# Designing a nanobody against a Streptomyces STAS domain protein

The target was a STAS domain-containing protein from Streptomyces, possibly one domain of a larger chain. Its site was an exposed strand edge flanked by helices.

Target sequence: MGALWGVRLWGDFDAESIHVVERVTYEVLHSSLAPVVFDLRHVTFANTALLNHLIALRRHRRVGLIGADRLMRLMIEVSGAELPVFPDLAAALSALSADDTP

Starting nanobody: EVQLVESGGGVVQPGGSLRLSCAASGFNLSDVTNYWYRQAAGIERELIASIATTGGTDYVDSVKGRFTISRDNSENTMYLQMNSLRAEDTGLYYCAAEEPSDGFPVELFMYYWGQGTLVTVSS

Predicted complex (target, then binder):
Amino acid sequence: MGALWGVRLWGDFDAESIHVVERVTYEVLHSSLAPVVFDLRHVTFANTALLNHLIALRRHRRVGLIGADRLMRLMIEVSGAELPVFPDLAAALSALSADDTP
Amino acid sequence: EVQLVESGGGVVQPGGSLRLSCAASGFNLSDVTNYWYRQAAGIERELIASIATTGGTDYVDSVKGRFTISRDNSENTMYLQMNSLRAEDTGLYYCAAEEPSDGFPVELFMYYWGQGTLVTVSS
Repeated sequence: MGALWGVRLWGDFDAESIHVVERVTYEVLHSSLAPVVFDLRHVTFANTALLNHLIALRRHRRVGLIGADRLMRLMIEVSGAELPVFPDLAAALSALSADDTP
Repeated sequence: EVQLVESGGGVVQPGGSLRLSCAASGFNLSDVTNYWYRQAAGIERELIASIATTGGTDYVDSVKGRFTISRDNSENTMYLQMNSLRAEDTGLYYCAAEEPSDGFPVELFMYYWGQGTLVTVSS
């Protein structure tokens, strides 16, 4: 039996608003070690504030993304961050649970 | 405590049928979309069927017309009826659910899945 966290975001995320994500991921860090999937399909704008938070979280959890737009994928590539982007939830579940599945 | 327990897997000849069950505890399957996934050796896990809270169903093309997903809300159990089975249907079958959560503009929730039940289609 397995589980992973889902974090779904709506709207804009920058230095002024990243604290709302930080509060939620604080709960994740104090709950379980399960991997985290970020659902970005409803994000209208995100800059390096979100990217940097995801990089920081990855030090403590396996992290994957779905719905990352071209700009987010480019920022990940340029930064060299190990933040895998998946086409859909099924791909993310397969990749993130493979290390936890016997 | 949340649990999903799959059962009903086994060995069957091509053209045969199996019915898989997924018993849930710790939450109500009727409150969320429920899924069946499968994974063949060396292949990524594939979403094959879903059933919404409204009862609406969806299937991947390769199983349409052969597989039927259903849910018994009184038993908190989901089923996958698999007919006209083929060798390529061989794999480990998992049920999964997304635990309900509140949140805006940031929603936190859990995806759960069971241990899987093995289906082997061979002559």

Numbering is sequential along each chain and follows no antibody scheme. All structures and binding outcomes here were predicted by computation, and none was measured.

In the starting model, binder residues 105, 107, 109 and 111 of CDR3, plus framework W113, made backbone hydrogen bonds with target W10, R8, G6, L4 and G2, respectively. Binder E98 and E107 formed salt bridges with target R8. Each design was built on the running best, initially this nanobody, and compared with it.

## CDR3 along the target strand

E98M/F104H was predicted to weaken binding. Binder E98 had paired with target R8, and binder F104 had rested against target W10. Losing the charge or the hydrophobic ring could have mattered, but the complex was too uncertain to show new contacts.

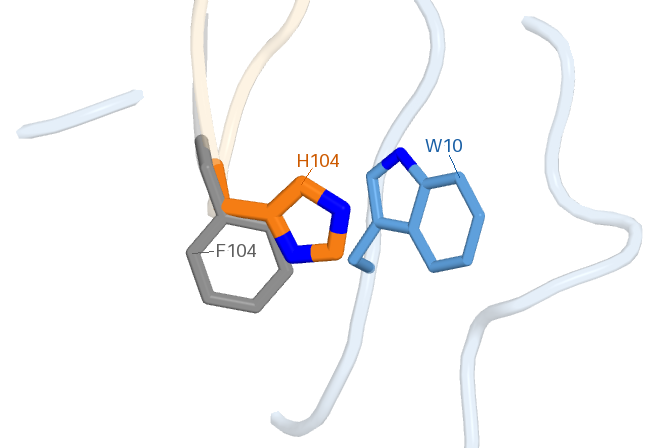
F104H is shown near target W10, with the old side chain gray, the new one orange and the target blue. Throughout, dashed lines are the polar contacts of just the one model drawn; only those that persist from model to model count as bonds in the text.

S101R/Y111L was predicted to improve binding and became the running best. Binder L111 kept the backbone bond to target L4 and the hydrophobic contacts with target L4, L89 and L93, giving up only target G6. Binder R101 grazed target W5, where serine had no steady contact, and binder W113 gained contact with target L93. Leucine may have suited this nonpolar patch better, though neither substitution was tested alone.

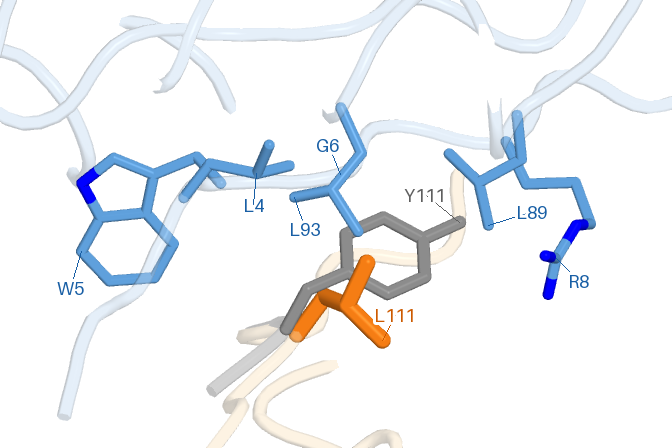
Y111L is shown with target L4, G6, L89 and L93.

## Around target R8 and W10

T33I/P105K/E107Q was expected to hurt. Binder K105 kept the backbone bond to target W10 and reached target F13 and the D12 backbone, but binder F104 lost target W10. Binder Q107 met that tryptophan and exchanged the salt bridge to target R8 for a neutral hydrogen bond. Binder position 33, in CDR1, had no steady contact before or after.

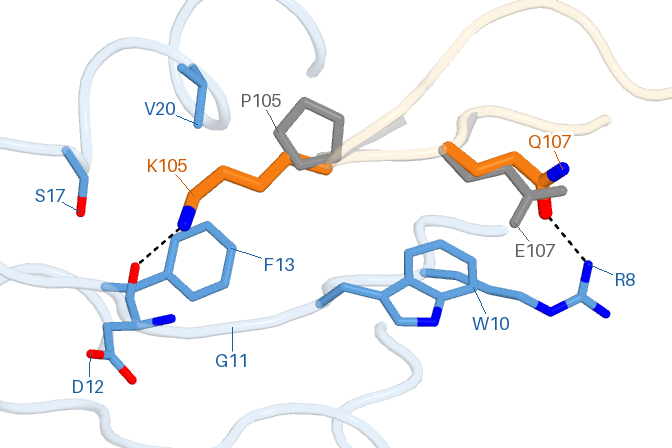
P105K/E107Q is shown with target R8, W10, D12 and F13.

For T54G/P105K/E107Q, the prediction was much weaker binding. Binder position 54, in CDR2, stayed out of the interface. The binder again lost the E107 salt bridge and the F104 contact, and this time its K105 made only the backbone bond to target W10.

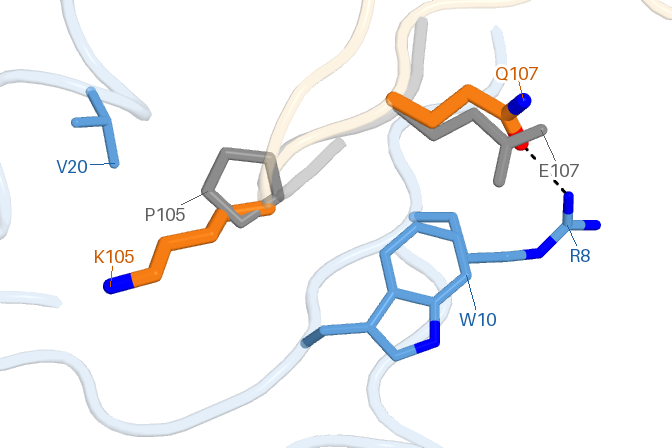
P105K/E107Q is shown beside target R8, W10 and V20.

A52S/P105K/E107Q was predicted to impair binding severely. Binder position 52 made no steady contact, while binder K105 reached target D12, F13 and V20. Those additions apparently did not offset the same losses, now joined by binder Y112 leaving target M1.

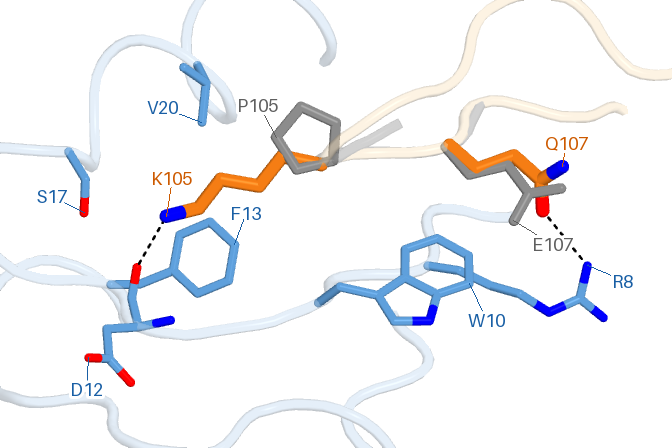
P105K/E107Q appears with target R8, W10, F13 and V20.

D102W/E107S/L111W was expected to hurt binding. Binder W102 lay against target V24 and E27, removing an unfavorable closeness to that acid but also a salt bridge with target R23. Binder S107 could not form the salt bridge to target R8, and binder W111 added bulk without new partners. The lost charge pairs may have outweighed the added surface.

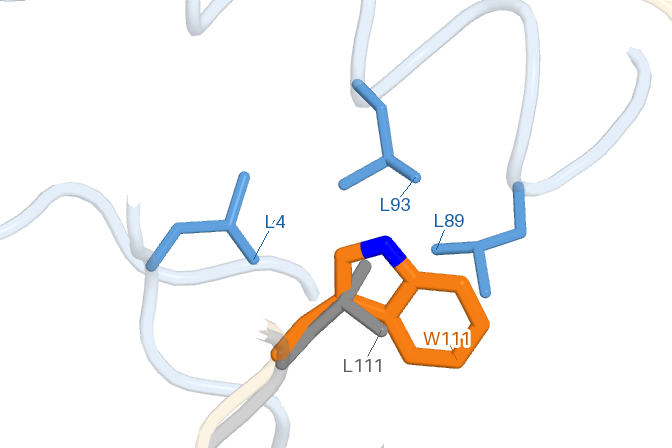
L111W is shown against target L4, L89 and L93.

With E98M/E107Q/M110L, binding was predicted to weaken. Binder M98 only brushed target L89, and binder L110 kept target W5 but lost target A3 and L4. Although binder Q107 hydrogen-bonded to target R8, the arginine was left without an acidic partner, a plausible cost.

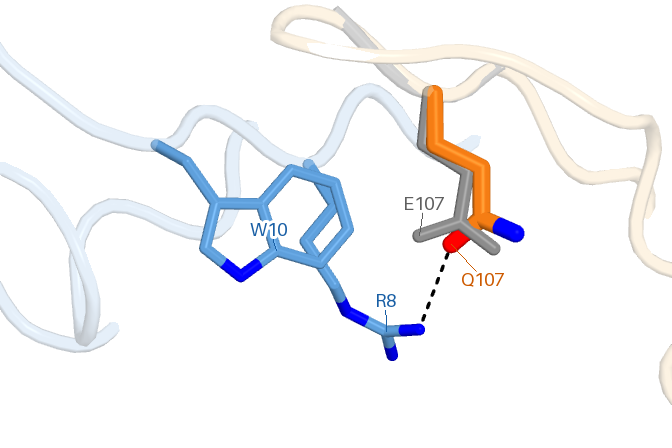
E107Q is shown with target R8 and W10.

P105K/E107Q was predicted to weaken binding greatly. Binder K105 reached target D12, F13 and V20, while the binder's E107 salt bridge and F104 contact disappeared. The pair was thus enough for a large loss without either CDR2 substitution. Adding T33I had softened that loss, for reasons the contacts did not reveal.

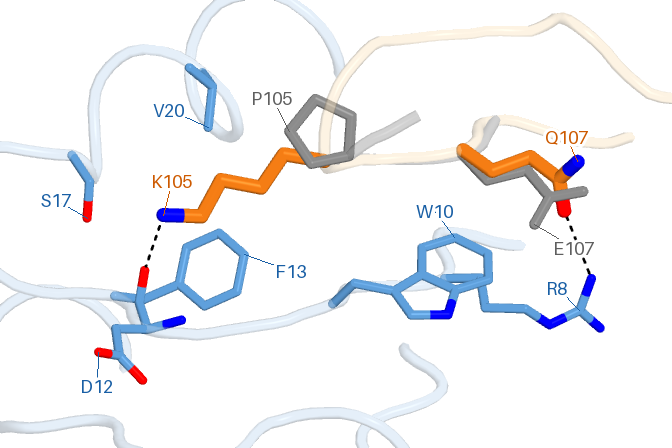
P105K/E107Q is drawn among target R8, W10, D12, F13 and V20.

## Both faces of the target strand

E98W/M110R/Y112H was expected to hurt badly. Binder W98 traded its salt bridge for broad contact with the target strand and target L89 and L93. Binder R110 retained only target W5, binder H112 lost target M1 and A3, and binder W113 lost its backbone bond to target G2. This suggested that the end of the strand pairing had loosened.

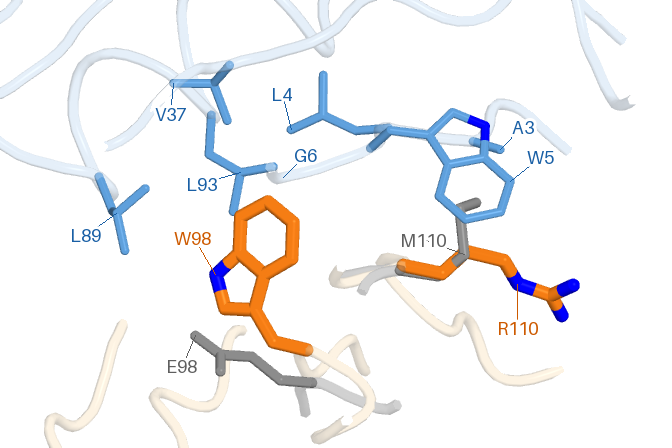
E98W/M110R is shown with target A3, L4, W5, L89 and L93.

F104M/E107W/F109S was predicted to impair binding. Binder M104 still touched target W10, and the backbone bonds survived. However, binder W107 lay against target R8 without balancing its charge, and the small binder S109 lost the ring's contacts with target G6 and R8. Backbone pairing apparently needed support from the side chains.

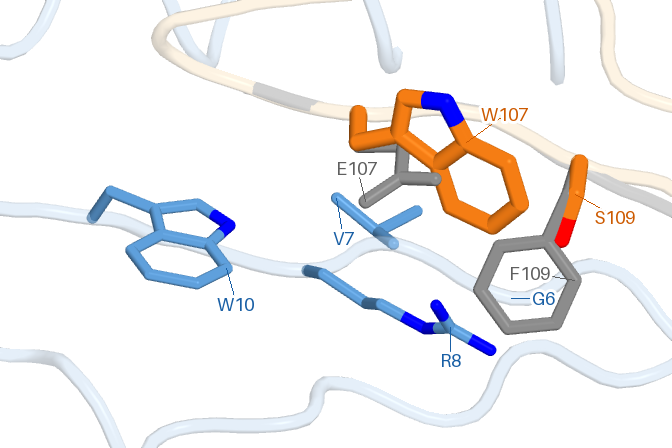
E107W/F109S is shown along target G6, V7, R8 and W10.

## The CDR3 tip and the neighboring target helix

Much weaker binding was predicted for P105K/M110L. Binder K105 reached target D12 and F13, binder F104 left target W10, and binder L110 lost target A3 and L4. Binder R101 gained a salt bridge with target E27. Since binder E107 was intact, suspicion fell on replacing proline in this version of the loop, where its rigidity may have mattered.

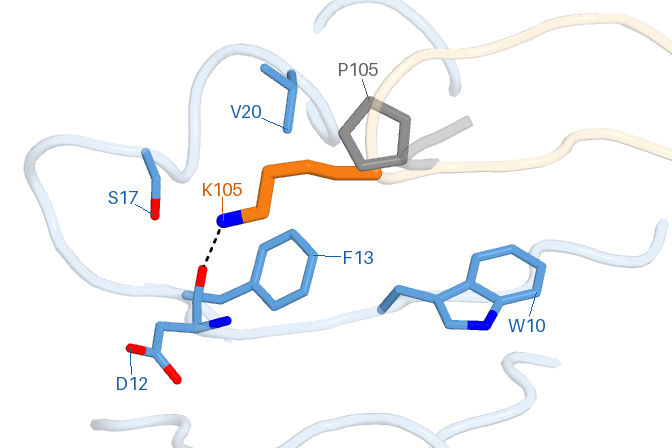
P105K is shown near target W10, D12 and F13.

D102G/V106T/Y112T was expected to hurt. Binder G102 lost the salt bridge to target R23, and binder T112 only skimmed the target's N terminus. The more polar binder T106 touched target L9 and V24 but lost target F13, V20 and V21. Binder P105 also lost its backbone bond to target W10, suggesting a poorly seated tip.

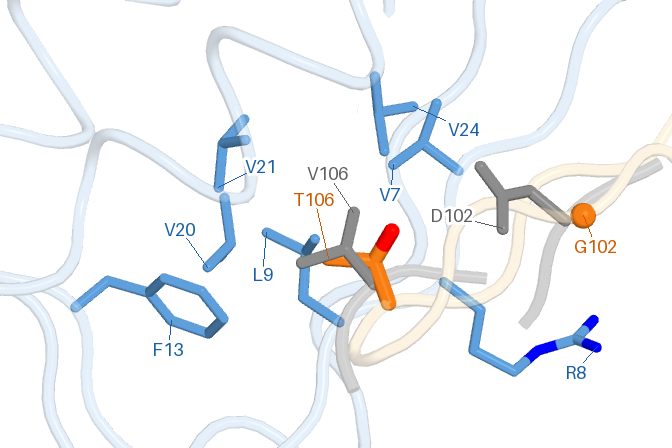
V106T/D102G is shown with target L9, F13, V20, V21 and V24.

P105R/V106T/M110G was predicted to impair binding sharply. It removed the binder's proline, made its hydrophobic position 106 more polar and deleted the side chain covering target A3, L4 and W5. No reliable binding arrangement emerged, so contacts could not apportion the damage.

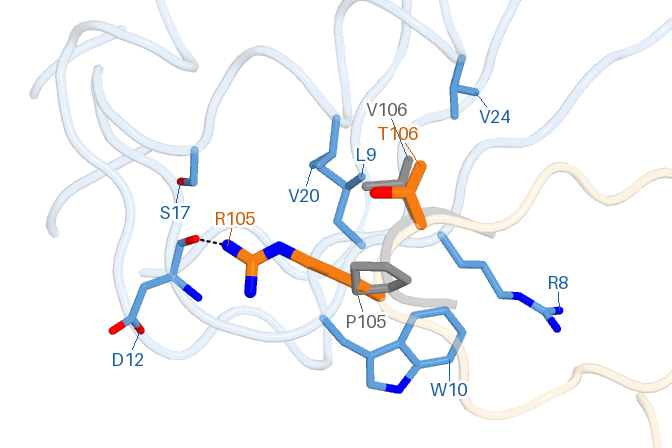
V106T/P105R appears with target L9, W10, V20 and V24.

For D102Y/V106W/M110L, binding was predicted to weaken greatly. Binder Y102 touched target E27 but lost the salt bridge to target R23, while binder L110 kept methionine's partners. Binder W106 retained only target V20 and V24, and binder F104 and P105 lost their interactions with target W10. Tryptophan was probably too large for valine's niche.

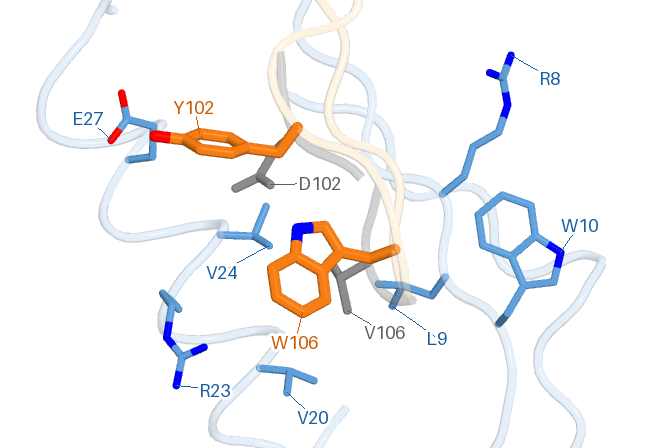
V106W/D102Y is shown with target V20, R23, V24 and E27.

P100S/E107Q/M110L was predicted to strengthen binding, and all three substitutions entered the running best. Binder Q107 hydrogen-bonded to target R8 and leaned on target W10, binder L110 kept only target W5, and binder position 100 had no steady contact either way. Target E27 gained a salt bridge with binder R101 and was no longer close to the like-charged binder D102.

Those charge changes had also accompanied P105K/M110L, so they were not sufficient alone. E107Q/M110L had fared worse alongside E98M, which suggested that keeping binder E98, freeing the loop with P100S, or both made the difference.

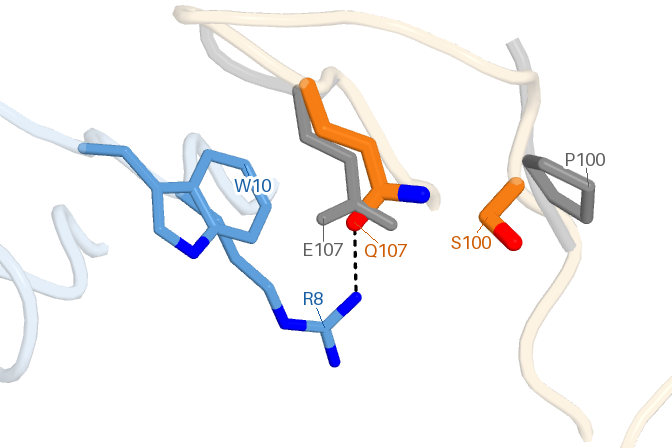
E107Q/P100S is shown with target R8 and W10.

T33I/E99K/P105K was expected to help and became the running best. Binder positions 33 and 99 had no steady contacts before or after. Binder K105 added a hydrogen bond to the target D12 backbone and contact with target F13, and binder Q107 settled against target R8. Meanwhile, binder F104 lost target W10, and binder V106 lost target F13 and V21.

Lysine had made the same contacts in losing designs, so they did not explain the gain. The loop inherited from the previous design, or the accompanying T33I and E99K, may have changed the cost of giving up proline.

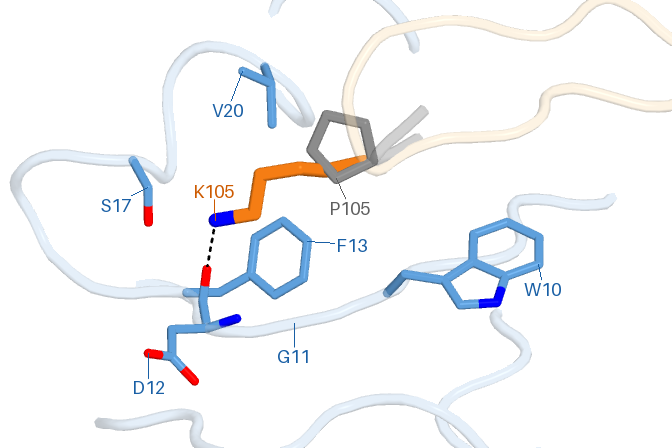
P105K is drawn beside target W10, D12, F13 and V20.

## Side chains along the paired strands

T53I/K105R/L111N was predicted to weaken binding. Binder position 53 remained without steady contact. Binder R105 hydrogen-bonded to the backbone of target W10 and D12 but lost target F13. Binder N111 kept leucine's contacts, although a polar amide against target L93 was probably a poorer match.

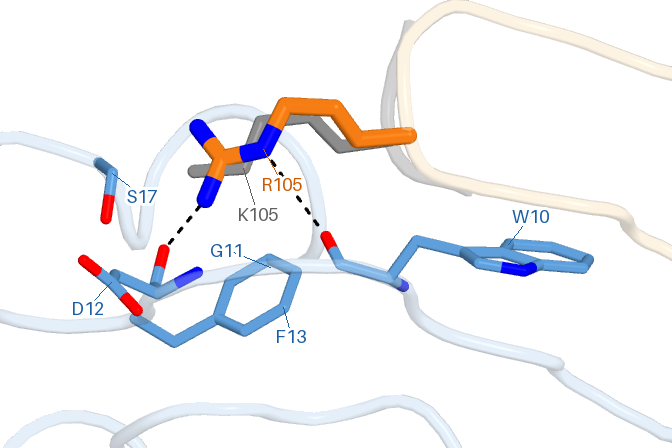
K105R is shown with target W10, D12 and F13.

F104Y/L108Y/Y112F was expected to hurt. Binder Y104 made fuller contact with target V20, and binder Y108 added target V7 and a hydrogen bond to target E27, while binder F112 lost target M1. The contacts, mostly gains, did not readily explain the outcome.

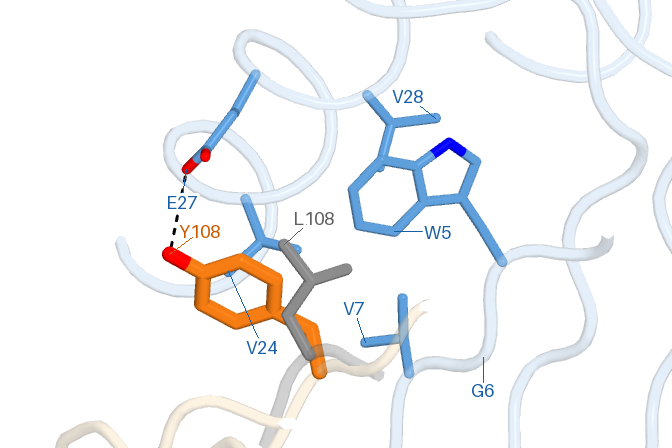
L108Y is shown among target W5, V7, V24 and E27.

With K105R/F109W/L111I, the prediction was impaired binding. Binder R105 kept target F13 this time, and binder I111 shifted from target L93 to L4. Binder W109 reached target L4 and V37 but left target R8, which also lost its salt bridge with binder E98 and its snug fit against binder Q107. The larger ring may have disturbed that cluster.

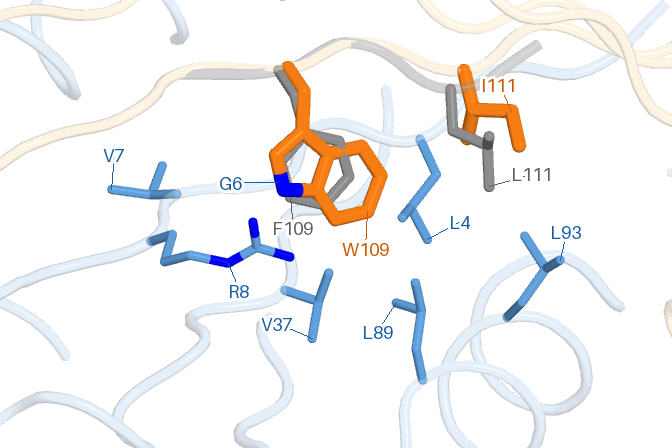
F109W/L111I is shown with target L4, R8, V37, L89 and L93.

## The whole interface

The best design overall carried T33I/E99K/P100S/S101R/P105K/E107Q/M110L/Y111L. It was predicted to bind far better than the starting nanobody, with a confidently modelled interface.

Final sequence: EVQLVESGGGVVQPGGSLRLSCAASGFNLSDVINYWYRQAAGIERELIASIATTGGTDYVDSVKGRFTISRDNSENTMYLQMNSLRAEDTGLYYCAAEKSRDGFKVQLFLLYWGQGTLVTVSS

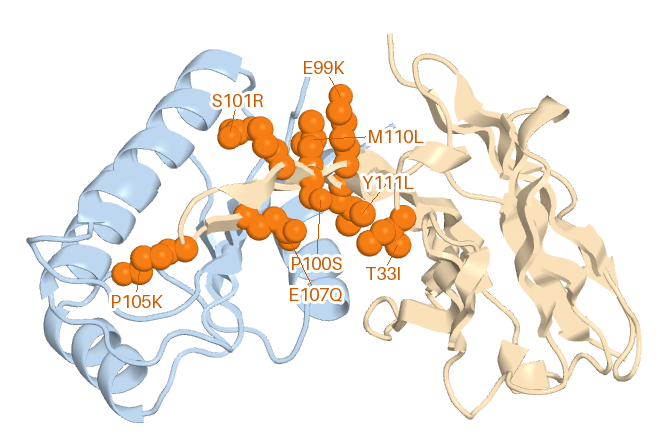
The final complex is shown with the target pale blue, the binder pale orange and the substituted side chains as orange spheres.

The predictions favored a binder that paired with the target strand through the backbones of positions 105, 107, 109, 111 and 113. Moderately sized hydrophobic side chains supported it: binder V106 against target L9, V20 and V24, binder L108 and L110 against target W5, and binder L111 against target L93. Binder Y112 and W113 covered the target's N terminus, while the binder's framework Y37 and R45 met the helix spanning target A90 to S94.

Around target R8, the favored binder had an acid at 98, phenylalanine at 109 and a hydrogen-bonding side chain at 107, with its R101 pairing separately with target E27. Binder Q107 and K105 depended on context, appearing in improved designs only alongside S100 and L110. The predictions disfavored combinations that left target R8 without an acidic partner, made binder 106 polar or bulky, resized binder 109, or loosened the binder's hold on either end of the target strand.